User: The target is the Holliday junction resolvase RuvX from Candidatus Verstraetearchaeota, possibly just one domain of it.

Target sequence: MRALCVSNPLKVLRNEFFDFVVIGLDPGRRTGIAILADGELIEAYTVSEDELEREIAKILEDYPTHLIVFRIGKGTVPEKAILQIKRDERAKVEFVHEARMELPTKYRIKGLPKDARSALIIALSGAVGRPS

Starting minibinder sequence: MSERQRAMLEFLKAFADRVKDEIKAGVDEFAREHGLSAEERRRLLREVLLNAAMAHWRQDEQAQGATEDDLVERSGEIGRVKRAARRYIEASL

Predicted starting complex, target first:
Amino acid sequence: MRALCVSNPLKVLRNEFFDFVVIGLDPGRRTGIAILADGELIEAYTVSEDELEREIAKILEDYPTHLIVFRIGKGTVPEKAILQIKRDERAKVEFVHEARMELPTKYRIKGLPKDARSALIIALSGAVGRPS
Amino acid sequence: MSERQRAMLEFLKAFADRVKDEIKAGVDEFAREHGLSAEERRRLLREVLLNAAMAHWRQDEQAQGATEDDLVERSGEIGRVKRAARRYIEASL
């Protein structure tokens, strides 16, 4: 086990291990979610507020990584969901302003719900205006 | 592919080649203990080598002053190089 340099070899065997996972959350009546793993968009979708805490738990379990960043846009996210995220040692929470930008071509998806598209922009917004 | 990306790719290839025998020994032992098929063992070896190389590269970048934020903002570029390194490692097995 130690010689493999990973904490869960069976999970690595079944799931790709990611170096960087970034989750965009667009709060609202329905919360938009976008999942980027190693720079690739994996999913973008919406969930109801009642489902958000469970969905966050699923994301934390389903994406083997040593660093996962939740970027949360303007709006209210339930305190329980924030606490869920903060219990995971791999996780960071960043509150960001949704950038005014056109999505790069590789992230353009037909039929993407508005809140999911906003969540994707939020996930990409962390670099805007930051010094190098 | 930029010069920086090519340098990263060569870094990953060199490290993976350097540690391959040690990692293979551990993967072979794990595969025997868990009854992995030949294909499962090959996949595990590829991914463990790649993860070790990525961890070593990340440590080297941070030793040179890169922050976690710097690396996250480069994650698309890094992911592209990582996928190229995965193909190299797969071909070398």

What site does the binder cover?

Reply: It lies across the target's helical P9, L10, V12 and L13, a loop running from E16 to D19, and the strand residue F20. Every structure and binding outcome here is computed, not measured.

User: Each step is compared with the best design so far. What does the binder substitution H34N do?

Reply: H34, in helix 1, has no lasting contact with the target. The variant outperforms the start in silico and is carried forward. N34 makes no lasting contact either, and binder E73 loses its hold on target A127, so the contacts do not explain the gain.

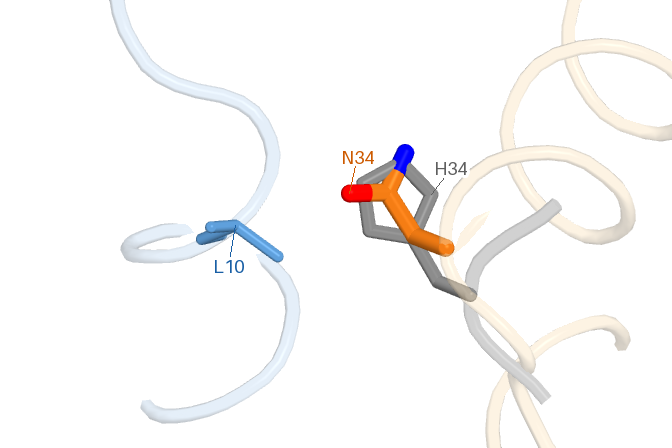
H34N near target L10, with the old side chain gray, the new one orange and target residues blue. The close-ups each come from a single predicted structure, whose polar contacts are dashed; the discussion ignores those that don't recur across predictions.

User: And E22M, also in helix 1?

Reply: Binder E22 has no regular partner on the target. This variant underperforms in silico and is dropped. Methionine only grazes target A3, perhaps too little to justify replacing a soluble, charged side chain.

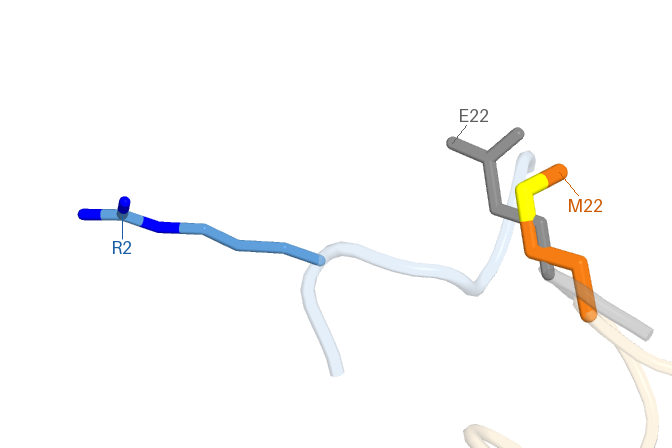
E22M with target R2.

User: What about E40S in the binder's helix 2?

Reply: Binder E40 only brushes target L13. In silico, the substitution underperforms by a wide margin. Serine brushes L13 too, and binder E73 gains contact with target G126, which leaves the loss unexplained. Serine's weaker preference for helices could contribute.

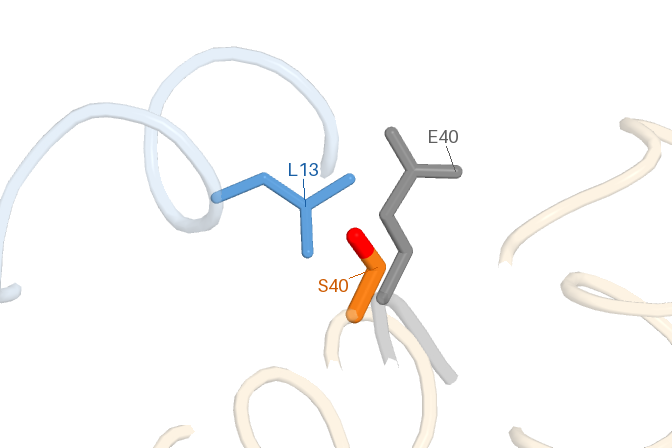
Binder E40S with target L13.

User: How does F30M fare?

Reply: F30, in helix 1, rests against target P9 and L10. The methionine version underperforms in silico. It reaches the same residues, but a flexible chain may cover this nonpolar patch less snugly than a rigid ring.

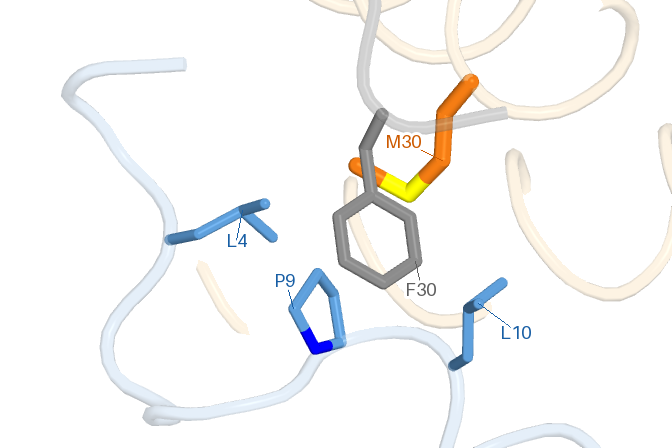
F30M with target L4, P9 and L10.

User: What happens with R86K in helix 4?

Reply: Binder R86 lies against target E16 and forms a salt bridge with it. Lysine underperforms heavily in silico. It keeps the charge but has no stable target contact, suggesting that arginine's reach and broad guanidinium group are needed.

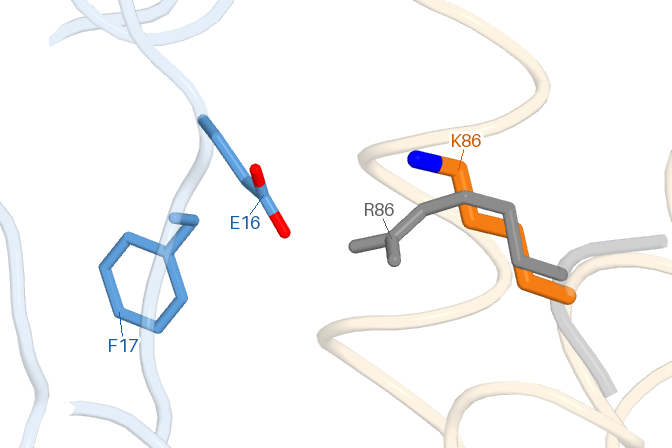
R86K with target E16 and F17.

User: And L36E together with S75L?

Reply: Both sit in binder loops, L36 against target L13 and S75 against target F20. The pair underperforms badly in silico, and no reliable binding arrangement emerges. A charge beside L13 or extra bulk beside F20 could be responsible, but neither is tested alone.

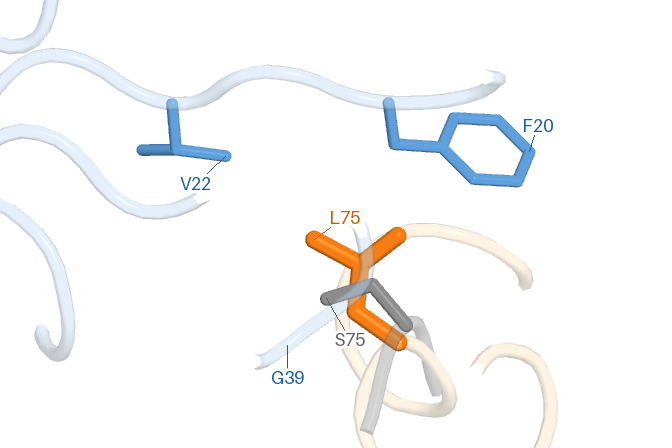
S75L laid onto the earlier design's pose, with target F20, V22 and G39.

User: What does K82A do?

Reply: K82, in helix 4, hydrogen-bonds to the backbone of target F17, lies against D19 and forms salt bridges with D19 and D38. Alanine greatly underperforms in silico. The binder has no convincing placement, probably because a methyl group can replace none of those polar links.

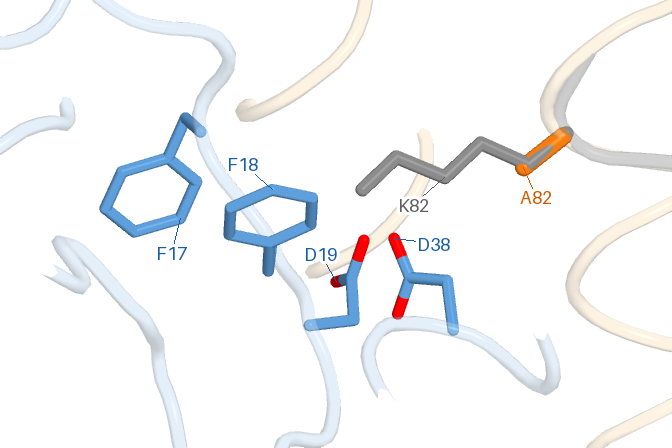
K82A laid onto the earlier design's pose, with target F17, F18, D19 and D38.

User: How about L44V in helix 2?

Reply: Binder L44 nestles against target P9, V12 and L13. The result underperforms in silico. Valine keeps V12 and L13 but loses P9, apparently being too short to span the patch. A salt bridge from binder D69 to target R130 also disappears.

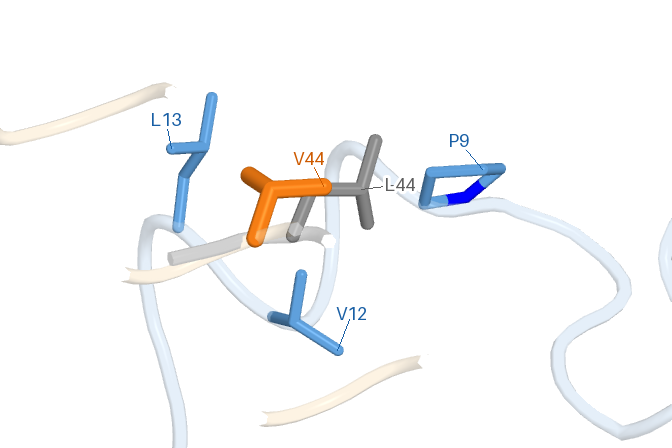
L44V with target P9, V12 and L13.

User: What comes of combining E68D and I78L?

Reply: Binder E68, in helix 3, touches target L67 and forms a salt bridge with K92, while I78, in helix 4, meets target F20. Together the substitutions outperform the best design so far in silico, and both are kept.

D68 retains only L67, and L78 touches both F20 and D38. The binder's loop gains backbone hydrogen bonds from S75 to target G39 and from G76 to target K106, plus a salt bridge from E77 to K106. Binder D69, S75 and K82 lose their bridge to R130, contact with F20 and nonpolar contact with D19, respectively. A better seated loop may explain the gain, though neither substitution can be credited alone.

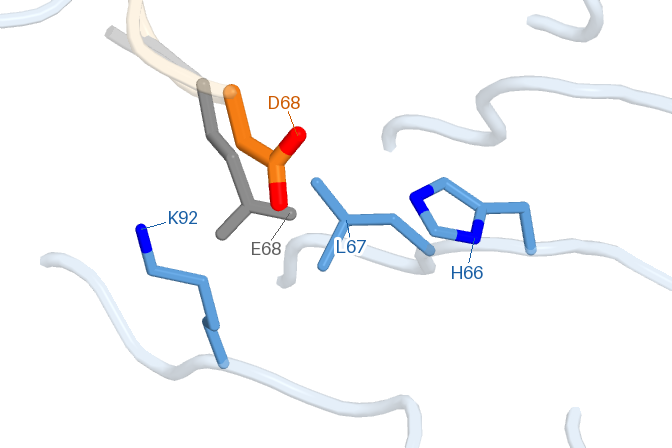
E68D with target H66, L67 and K92.

User: And E73Q in helix 3?

Reply: Binder E73 forms a salt bridge with target R71, touches G126 and hydrogen-bonds to the A127 backbone. Glutamine underperforms sharply in silico. It merely skims target R71, L124 and G126. Since its shape is similar, the missing charge is the likely cause.

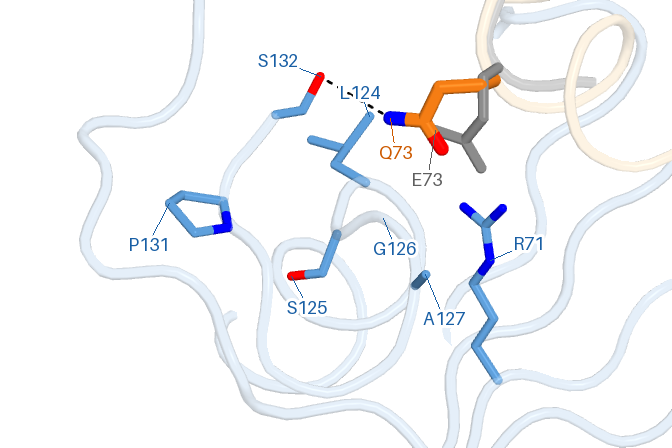
E73Q with target R71, L124, G126 and A127.

User: What about G26L with Q64N?

Reply: G26, in helix 1, lightly touches target L4, and Q64, in helix 2, has no persistent contact. This combination underperforms in silico. L26 reaches target M1, while N64 still has no partner. The added contact does not explain the decline, and the two effects cannot be separated.

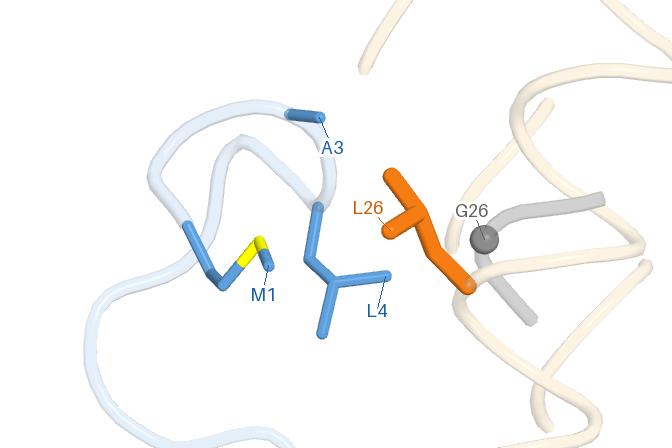
G26L with target M1, A3 and L4.

User: How do E77D and K82R do together?

Reply: Binder E77 pairs with target K106, and K82 links to target D19, D38 and the F17 backbone. In silico, the variant underperforms severely. R82 preserves those links, but D77 hardly reaches K106. Binder A55 gains target L4, and N51 loses target V6. The broken salt bridge is a plausible cause, although arginine's bulk may contribute.

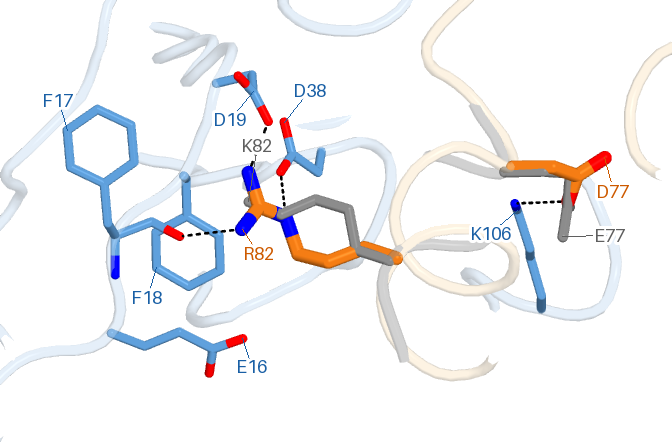
K82R and E77D with target F17, D19, D38 and K106.

User: And V27L in helix 1?

Reply: Binder V27 has only a glancing contact with target L4. Leucine roughly ties with the best design so far in silico and is not adopted. It has no consistent target contact, and binder N51 loses target V6, suggesting that neither contact matters much.

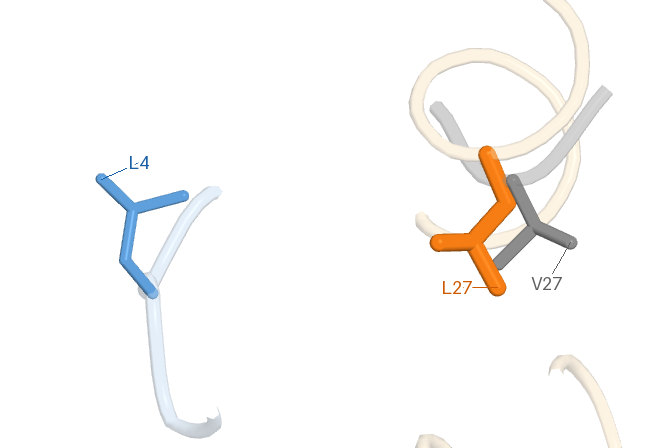
V27L with target L4.

User: What does Q62H do in helix 2?

Reply: Binder Q62 makes no sustained contact with the target. Histidine outperforms it in silico, so this substitution is carried forward. H62 has no lasting partner either, but binder D68 gains a hydrogen bond to target H66, while N51 loses target V6. The benefit may be indirect, through the positioning of helix 3.

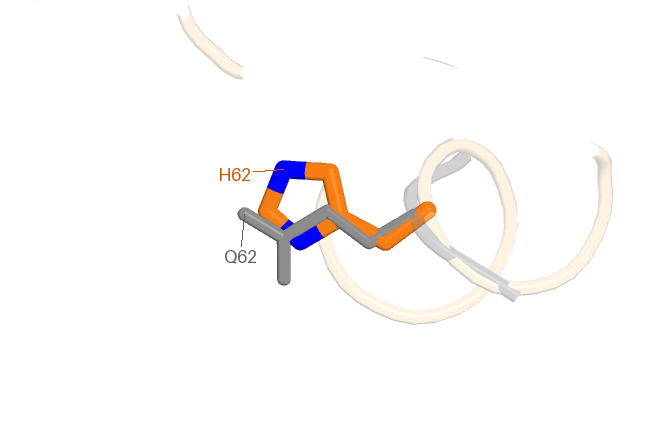
Q62H, with no target residue close enough to be drawn.

User: What about D68N?

Reply: Binder D68 hydrogen-bonds to target H66 and sits against L67. The amide substantially underperforms in silico. N68 keeps L67 but loses the hydrogen bond, while binder N51 regains target V6. A carboxylate is probably the better partner for H66.

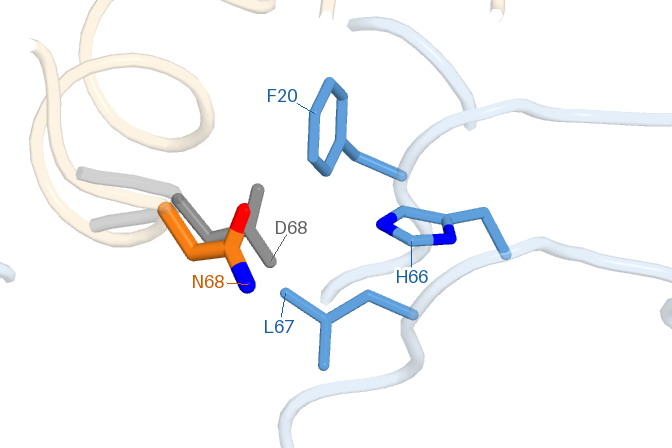
D68N with target F20, H66 and L67.

User: And L78F?

Reply: Binder L78 fits against target F20 and D38. With phenylalanine, the design underperforms considerably in silico. F78 keeps only F20, and binder G76 and E77 both lose their links to target K106. Binder S75 regains F20 and R43 hydrogen-bonds to the target L13 backbone, evidently without compensating. The larger ring may displace the loop.

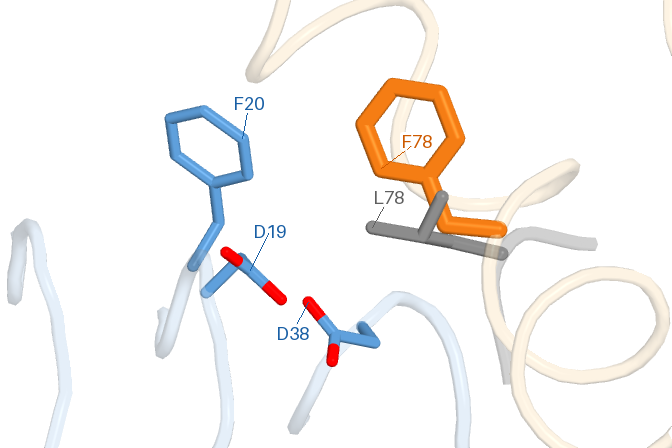
L78F with target D19, F20 and D38.

User: How does the binder fare with E40K and R58N?

Reply: Both are in helix 2, where E40 brushes target L13, and R58 forms a salt bridge with target D19 and leans on F20 and H66. The double substitution underperforms drastically in silico, with no dependable pose. Asparagine lacks arginine's reach and charge, but serine at binder position 40 was costly on its own, so either change could be responsible.

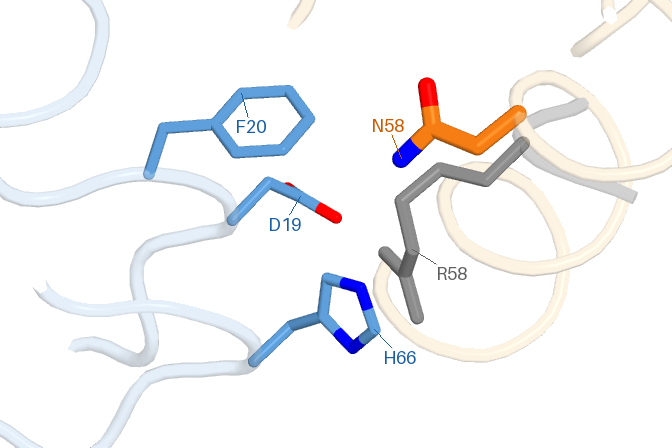
R58N laid onto the earlier design's pose, with target D19, F20 and H66.

User: Which design is best overall?

Reply: The one carrying H34N, Q62H, E68D and I78L. It far outperforms the start in silico, and its interface is predicted with confidence.

Final sequence: MSERQRAMLEFLKAFADRVKDEIKAGVDEFARENGLSAEERRRLLREVLLNAAMAHWRQDEHAQGATDDDLVERSGELGRVKRAARRYIEASL

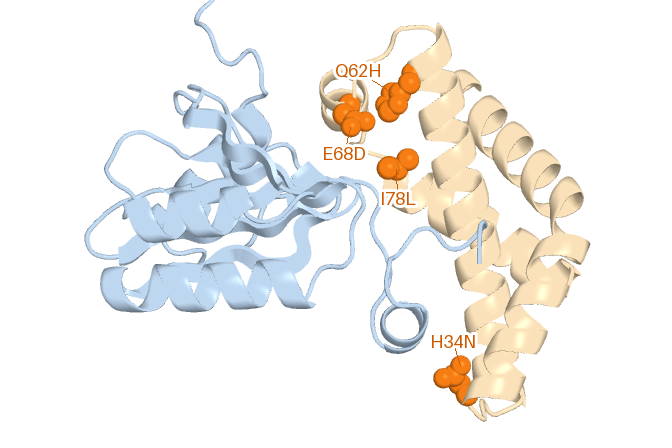
The final complex, with the target pale blue, the binder pale orange and side chains that differ from the start as orange spheres.

User: So what does this target want from a binder?

Reply: The predictions favor nonpolar cover for the target's P9, L10, V12 and L13, supplied by binder F30, L36 and L44. An aromatic ring at 30 and leucine's reach at 44 do better than the alternatives tried. Beside target F20 and D38, leucine suits binder position 78 better than phenylalanine.

They also favor well-placed charges. Binder K82 serves target D19 and D38, R86 serves E16, and R58 serves D19, though R58 is never changed alone. On the acidic side, binder E73 pairs with target R71, D68 with H66, and E77 with K106, the last tested only alongside another substitution.

The changes to avoid, by these predictions, are neutralizing those charges, shortening side chains that must reach a partner, and crowding the loop near position 78. Positions with little direct contact deserve care too, since the models favor asparagine at 34, histidine at 62 and glutamate at 40 in the binder for reasons their own contacts do not reveal.